Nanobody mutations against a CHRD domain-containing protein

The starting design is a nanobody modelled against a CHRD domain-containing protein from Alphaproteobacteria, with CDR1, CDR2 and part of its framework resting on a patch of strands and loops.

Target sequence: MSLPKLTTMAAAIAMLAAPAFAEQMMFTADLTPGAEVPPTDSSGSGSADVTVDTDAMTVSWTTTVEGLTGDPVAAHMHGPAEEGENAPPVIDMSDNLMEGSADITEEQIGQLQDGLLYVNVHTAQYPDGEVRGQLKAAE

Starting nanobody: QVQLQESGGGLVQPGGSLRLSCAASGSISGIKFGGWYRQPPGKQREWVATIDKSGIAFYADSVKGRFAISRDNAKNTVYLQMNDLKPEDTAVYYCNAEWSNGESWGQGTQVTVSS

Backbone model:
């Protein structure tokens, strides 16, 4: 009389780590003079595409601007704030406005998901900002 | 890690001025942001002012036009000049500095605006 233990064959399902798409979150902003606080009378406009990589804890962006009163002197993501409010800069885009990356925190990722970060582009004529837009989740 | 120490707080009359200093134990030339926050009695800490690496300054609406943030990289110090002080400016003032690899906070200095 043998009493073998019941061997449960657990199928080892190798769960491959999801590719970068499952770990990425995308946001966009339309940059307008009217979104500034107070609004500017600039003819400028722009857009920003922002990607968060939650494994690397990085944010990356591509930004276009046109019709500004001069070359940007600074650019940042600011927060936390809703439309119509000003907030501190929290991510520096100034050296790489067109395309760049920076480290981001879990708190800042949460603020992005809540629509509380905005992109602001500063010029010599508009040192408080010429064009601005809230970052919203991309569809 | 760089340590920060605030000084220059005290008791001042309404309409008066104070200058806060935030001395760093190391170089501030590489900071991304230097900042001042405050905690009024019984309230949460709130943002006051920020200066970026290029020296561009940003302010909360409640202090804009009255406060001025600046930095002196040679002295490794961030300043907050506070003018036209009001009783609602009474708080513990904290400085902070942020580098690419972390941030530091000071211990706070008390500012009391009372007649």
């Amino acid at each position: 009389m043998s009493l073998p233990k019941l061997t449960t064959m657990a199928a080892a399902i190798a769960m491959l780590a999801a590719p970068a798409f499952a770990e990425q979150m995308m946001f966009t902003a339309d940059l307008t003079p009217g979104a500034e606080v107070p609004p500017t009378d600039s003819s400028g406009s722009g857009s920003a595409d922002v990607t968060v990589d939650t494994d690397a804890m990085t944010v990356s962006w591509t930004t276009t601007v046109e019709g500004l009163t001069g070359d940007p002197v600074a650019a940042h993501m600011h927060g936390p704030a809703e439309e119509g409010e000003n907030a501190p800069p929290v991510i520096d885009m100034s050296d790489n406005l067109m395309e760049g990356s920076a480290d981001i925190t879990e708190e800042q990722i949460g603020q992005l998901q809540d629509g509380l970060l905005y992109v602001n582009v500063h010029t010599a004529q508009y040192p408080d900002g010429e064009v601005r837009g809230q970052l919203k989740a991309a569809e | 890690q760089v340590q920060l120490q605030e000084s220059g707080g005290g008791l001042v009359q309404p309409g008066g001025s104070l200058r806060l200093s935030c001395a760093a134990s190391g170089s501030i030339s590489g900071i991304k942001f230097g900042g001042w926050y405050r905690q009024p009695p019984g309230k949460q800490r709130e943002w006051v002012a920020t200066i970026d690496k290029s020296g561009i300054a940003f302010y909360a609406d409640s202090v804009k036009g009255r406060f001025a943030i600046s930095r002196d990289n040679a002295k490794n110090t961030v300043y907050l000049q506070m003018n036209d002080l009001k009783p609602e400016d009474t708080a513990v003032y904290y400085c902070n500095a942020e580098w690419s690899n972390g941030e530091s906070w000071g211990q706070g200095t008390q500012v009391t605006v009372s007649s």

Numbering runs sequentially along each chain and follows no antibody scheme. F33 in CDR1 lies against target H76, P89, V90, I91 and D92. In CDR2, T50 rests on target P89, D52 hydrogen-bonds to target H76, K53 forms salt bridges with target D92 and D95, and F58 covers target H76, H78, P89 and H122. From the framework, W47 meets target A87 and P88, and K64 pairs with target D128. The structures are predictions, and every effect comes from comparing computed interfaces rather than from measurement. Each mutant is built on the running best, initially the starting design.

The mutant F33->S with F58->M is predicted to leave binding about unchanged. Serine keeps none of the ring's steady contacts, while methionine retains target H76, P89 and H122 but loses H78. Binder W47 picks up target N86 and binder I56 picks up target H122, which may offset the losses. Neither mutation is kept.

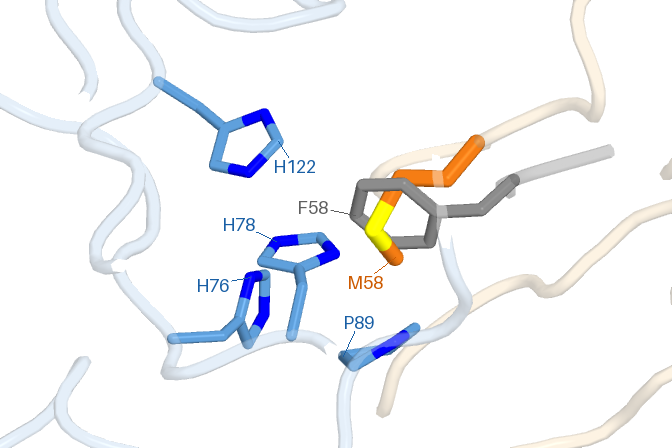
F58->M near target H76, H78, P89 and H122, with the old side chain gray, the new one orange and target residues blue. Throughout, dashed lines are the polar contacts of just the one model drawn; the text goes by what most predictions agree on, which may be fewer bonds.

F58->E with E98->Q is predicted to boost binding, and this mutant becomes the running best. E58 trades broad aromatic packing for a hydrogen bond to target H76, while staying against target H122. Histidines can donate hydrogen bonds to a carboxylate, so this patch plausibly suits an acid. In CDR3, Q98 only grazes the target, as E98 did, and elsewhere binder I56 gains contact with target A74. The contacts point to position 58, though the two mutations are not tested apart.

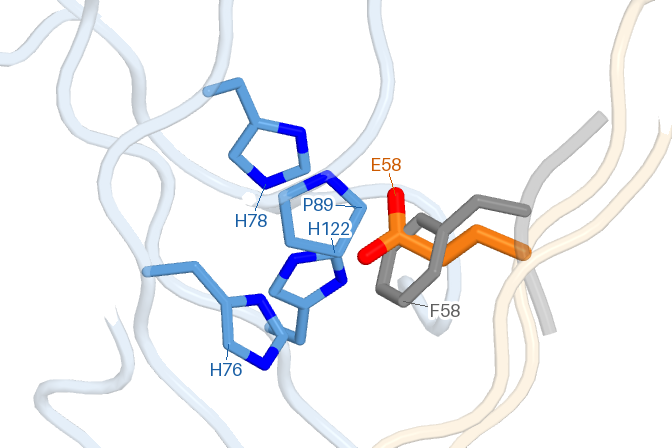
F58->E beside target H76, H78, P89 and H122.

Adding I56->W and N101->R is predicted to boost binding. Where isoleucine in CDR2 reached only target A74, the broad indole spreads over V73, A74, H76, H122 and P127. In CDR3, N101 had no stable partner, whereas R101 forms a salt bridge with target D103 and a hydrogen bond to the backbone of target A56. Either gain could outweigh a new close approach of like charges, binder E103 and target E107. Both mutations are carried forward.

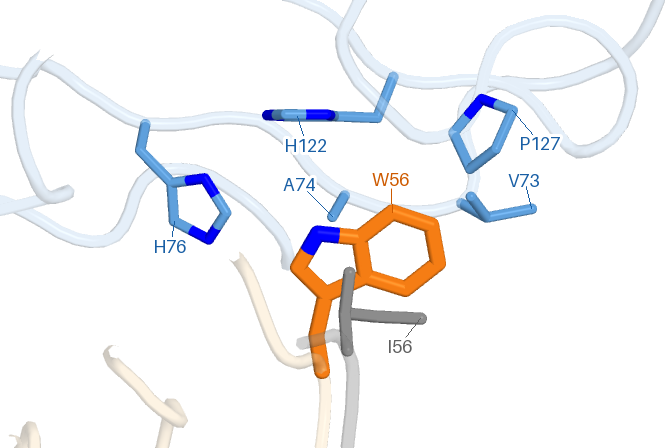
I56->W with target V73, A74, H76, H122 and P127.

Together, F33->L, K53->A and G102->H are predicted to diminish binding. Leucine holds only target V90 out of the stretch that phenylalanine covered, and alanine cannot make lysine's salt bridges to target D92 and D95. Binder position 102 just brushes target T105 before and after. Lost packing, lost charge pairing or both may be responsible, and the running best stands.

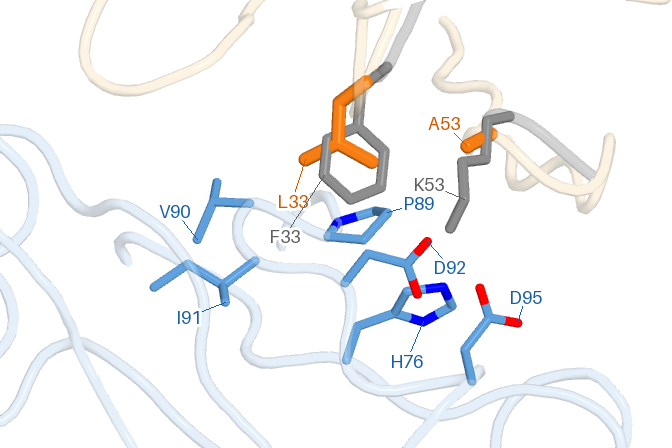
F33->L and K53->A against target H76, P89, V90, I91, D92 and D95.

The combination of F33->W, T50->S and D52->L is predicted to diminish binding and is dropped. Despite its size, W33 contacts only target V90, and S50 loosens the contact with target P89. L52 replaces the hydrogen bond to target H76 with packing against H76, P89 and D92. Binder K53 also loses its salt bridges and W56 loses target P127, although Q98 gains a hydrogen bond to target Q108. A bigger ring at 33 apparently does not ensure a better fit.

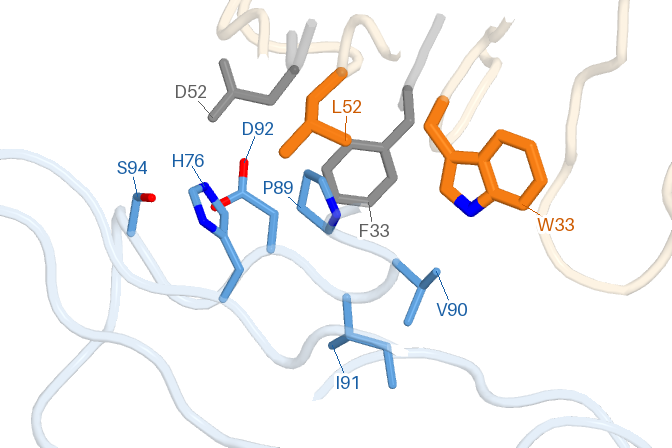
F33->W and D52->L among target H76, P89, V90, I91, D92 and S94.

With E58->D and R101->T, binding is predicted to diminish sharply. In the running best, E58 hydrogen-bonds to both target H76 and H122. Aspartate, one methylene shorter, makes neither bond and sits near the like charge of target D128, suggesting that reach matters as well as charge. Threonine gives up arginine's links to target D103 and A56 and only skims T105. Neither mutation is retained.

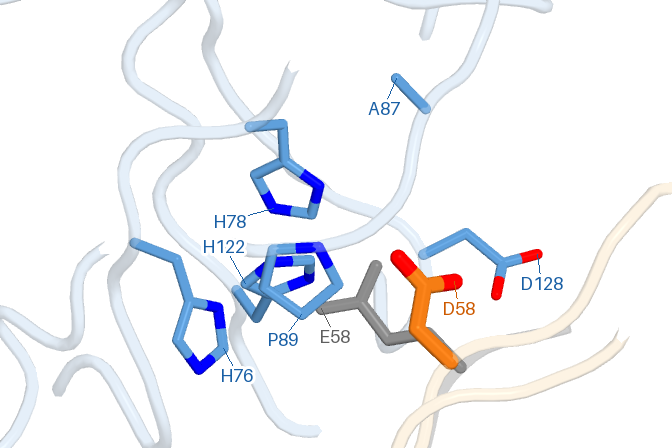
E58->D with target H76, H78, A87, P89, H122 and D128.

D52->Y with E58->Q is predicted to diminish binding greatly, leaving the running best in place. The mutant replaces two acids that hydrogen-bonded to target H76, one with a bulky ring and one with a neutral amide. The nanobody can no longer be placed reliably on the target, so there are no new contacts to interpret.

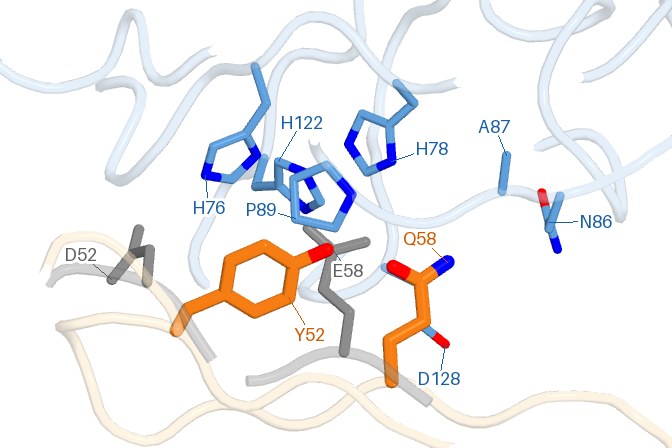
E58->Q and D52->Y near target H76, H78, P89, H122 and D128.

The mutant carrying K32->Q, G34->L and D52->L is predicted to boost binding, and all three mutations join the running best. L52 lies against target P89 and D92, giving up the hydrogen bond to H76 but removing a negative charge from beside D92. That relief may outweigh the loss of binder K53's salt bridges and of F33's contact with target H76. Binder positions 32 and 34 have no lasting target contact before or after, so any effect there is probably indirect. D52->L also appeared in a rejected mutant and cannot take the credit alone.

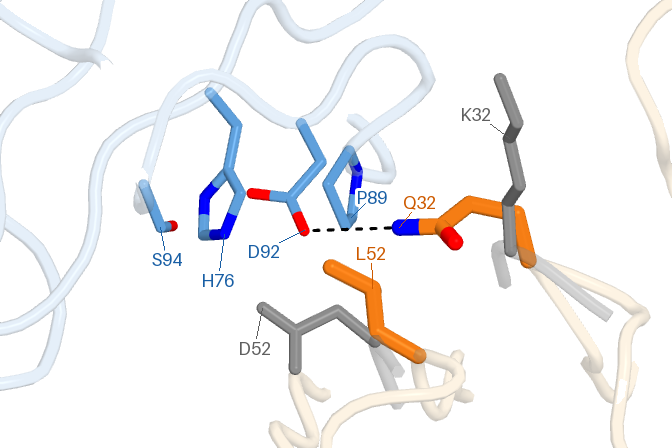
D52->L and K32->Q with target H76, P89, D92 and S94.

L52->F paired with S100->W is predicted to diminish binding severely. In the running best, L52 sits on target P89 and D92, and S100 in CDR3 hydrogen-bonds to target D103. The two aromatic replacements may be too bulky, but the mutant yields no trustworthy arrangement of the complex in which to check this. It is set aside.

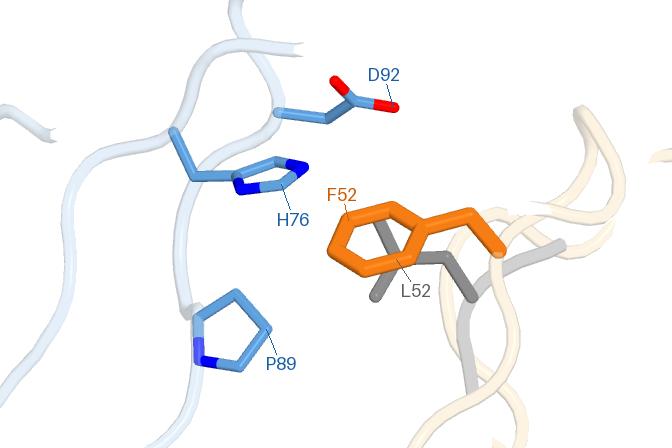
L52->F beside target H76, P89 and D92.

Introducing Q32->E, L52->I and W56->Y is predicted to diminish binding substantially, and none is kept. Isoleucine, branched next to the backbone, only grazes target P89 and D92, where leucine packed. Tyrosine loses target V73 but keeps A74, H76 and H122, and adds hydrogen bonds to target H122 and the P127 backbone. E32, like Q32, has no steady partner. The new bonds seem insufficient to make up for the looser packing.

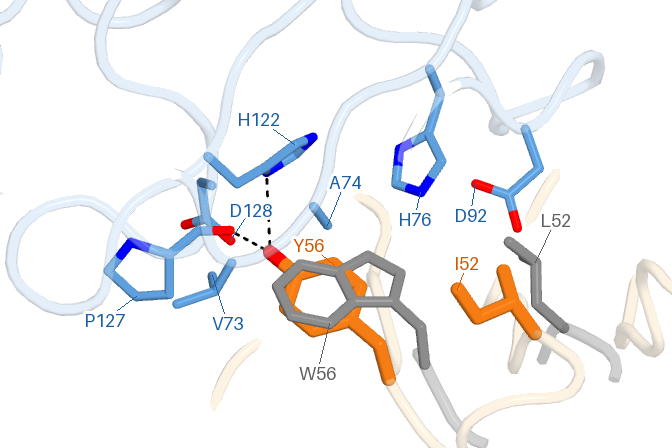
W56->Y and L52->I among target V73, A74, H76, D92, H122 and P127.

T50->P with L52->I is predicted to diminish binding sharply. Proline keeps threonine's contact with target P89 and adds P88, but I52 again makes only glancing contact, and binder E58 loses its hydrogen bond to target H76. Proline lacks a backbone NH and may distort the strand that supports CDR2. The running best is unchanged.

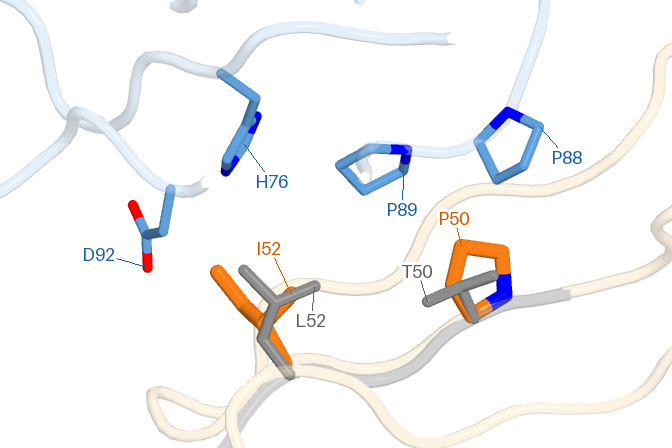
L52->I and T50->P against target H76, P88, P89 and D92.

For T50->S with E58->W, the prediction is greatly diminished binding, so both are discarded. S50 still rests on target P89. W58 spreads over target H78, N86, P88, P89, H122 and D128 and hydrogen-bonds to H78 and the A87 backbone, but glutamate's bonds to H76 and H122 are gone. Binder L52 shifts from target D92 to H76, and W56 regains target P127. Broad contact appears to be a poor substitute for those particular hydrogen bonds.

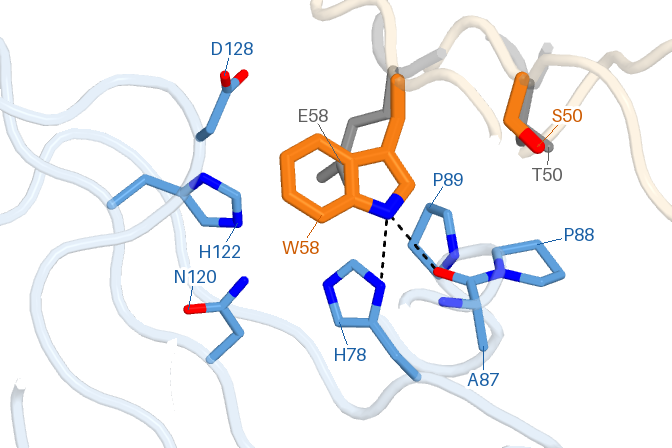
E58->W and T50->S with target H78, A87, P88, P89, H122 and D128.

E58->A and S100->F together are predicted to diminish binding by a wide margin. Alanine still touches target P89 and phenylalanine still touches target D103, but neither side chain can hydrogen-bond. The lost bonds to target H76, H122 and D103 are the likely cost, and the mutant is not taken forward.

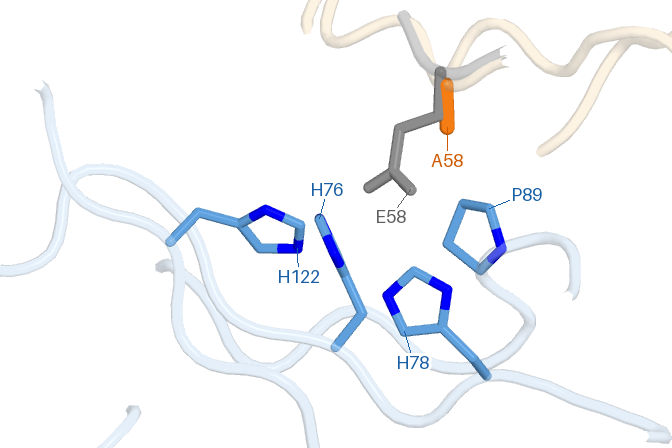
E58->A near target H76, H78, P89 and H122.

The pair F33->I and S100->R is predicted to diminish binding steeply. R100 gains a salt bridge with target D103 and a hydrogen bond to the target A56 backbone. However, I33 keeps only V90 of the target stretch from P89 to D92, and binder E58 loses both histidine bonds despite being unmutated. This suggests a shift in how the nanobody sits. The running best stays.

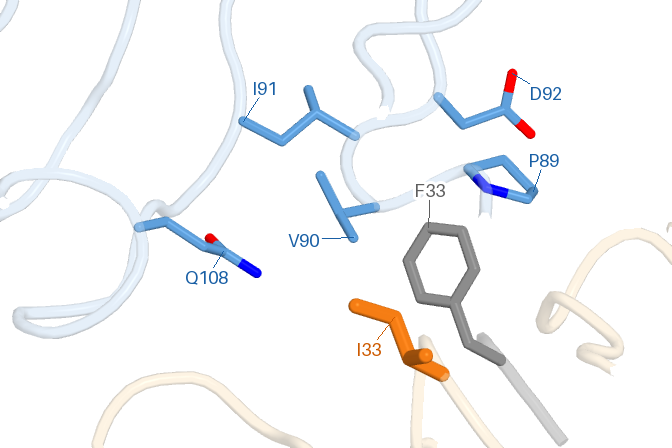
F33->I beside target P89, V90, I91, D92 and Q108.

Combining F33->Y, E58->D and S100->D is predicted to diminish binding greatly, and the mutant is rejected. It adds a hydroxyl to the ring lying on target P89 to D92, shortens the acid that reached target H76 and H122, and makes the partner of target D103 negative. Each could plausibly hurt, but the modelled placement is too uncertain for contacts to say which does.

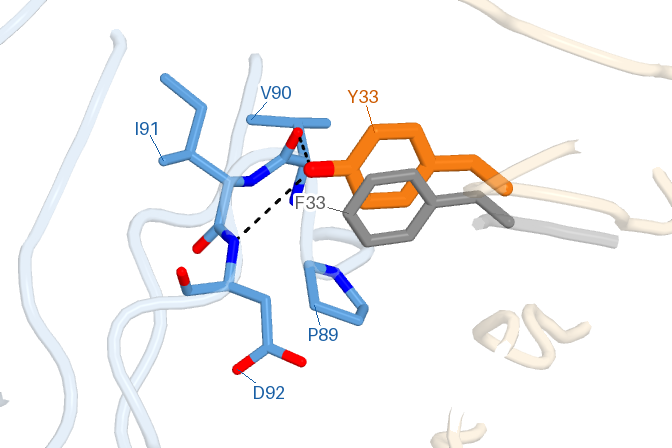
F33->Y with target P89, V90, I91 and D92.

T50->M with L52->V is predicted to diminish binding sharply, and neither is adopted. Methionine adds target P88 to the contact with P89, and binder W56 reaches target P127. Valine, however, only skims the target P89 and D92 surface that leucine covered. The resemblance to isoleucine suggests that beta-branched side chains fit poorly here.

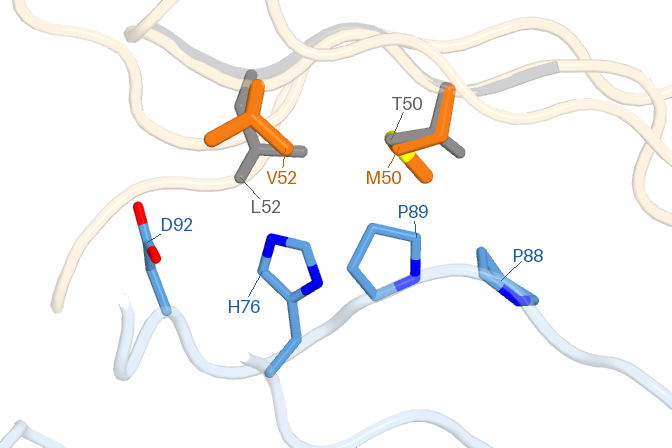
L52->V and T50->M near target H76, P88, P89 and D92.

The overall best design carries K32->Q, G34->L, D52->L, I56->W, F58->E, E98->Q and N101->R. Together these are predicted to boost binding greatly over the start, and the interface is modelled with confidence.

Final nanobody: QVQLQESGGGLVQPGGSLRLSCAASGSISGIQFLGWYRQPPGKQREWVATILKSGWAEYADSVKGRFAISRDNAKNTVYLQMNDLKPEDTAVYYCNAQWSRGESWGQGTQVTVSS

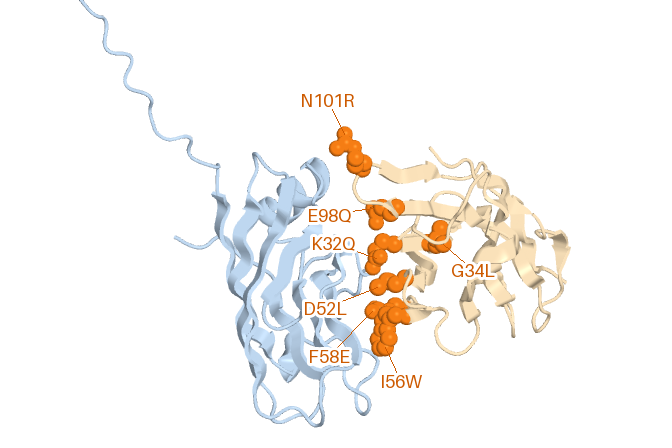
The whole final complex, with the target pale blue, the binder pale orange and side chains that differ from the start as orange spheres.

The predictions favor a binder that combines hydrogen bonds to the target's histidines with close packing around them, though each preference is inferred from mutants with several changes. At binder position 58 they favor glutamate, which reaches target H76 and H122. Every mutant replacing it, whether with aspartate, glutamine, alanine or tryptophan, fares far worse. At 56 they favor tryptophan, covering target V73, A74 and the same histidines. Along target P89 to D92 they favor phenylalanine at 33, threonine at 50 and leucine at 52, although serine at 33 is tolerated alongside F58->M in the starting design.

In CDR3, the favored partner for target D103 is a small hydrogen-bonding residue, S100. R101 is retained, but its salt bridge is absent from the final interface. The framework adds W47 on target A87 and P88, D61 hydrogen-bonded to target N86, and K64 paired with target D128, while the like charges of binder E103 and target E107 remain close. The predictions argue against beta-branched or aromatic residues at 52, aliphatic or larger aromatic replacements at 33, bulky or acidic residues at 100, and any extra contact gained at the expense of E58's hydrogen bonds.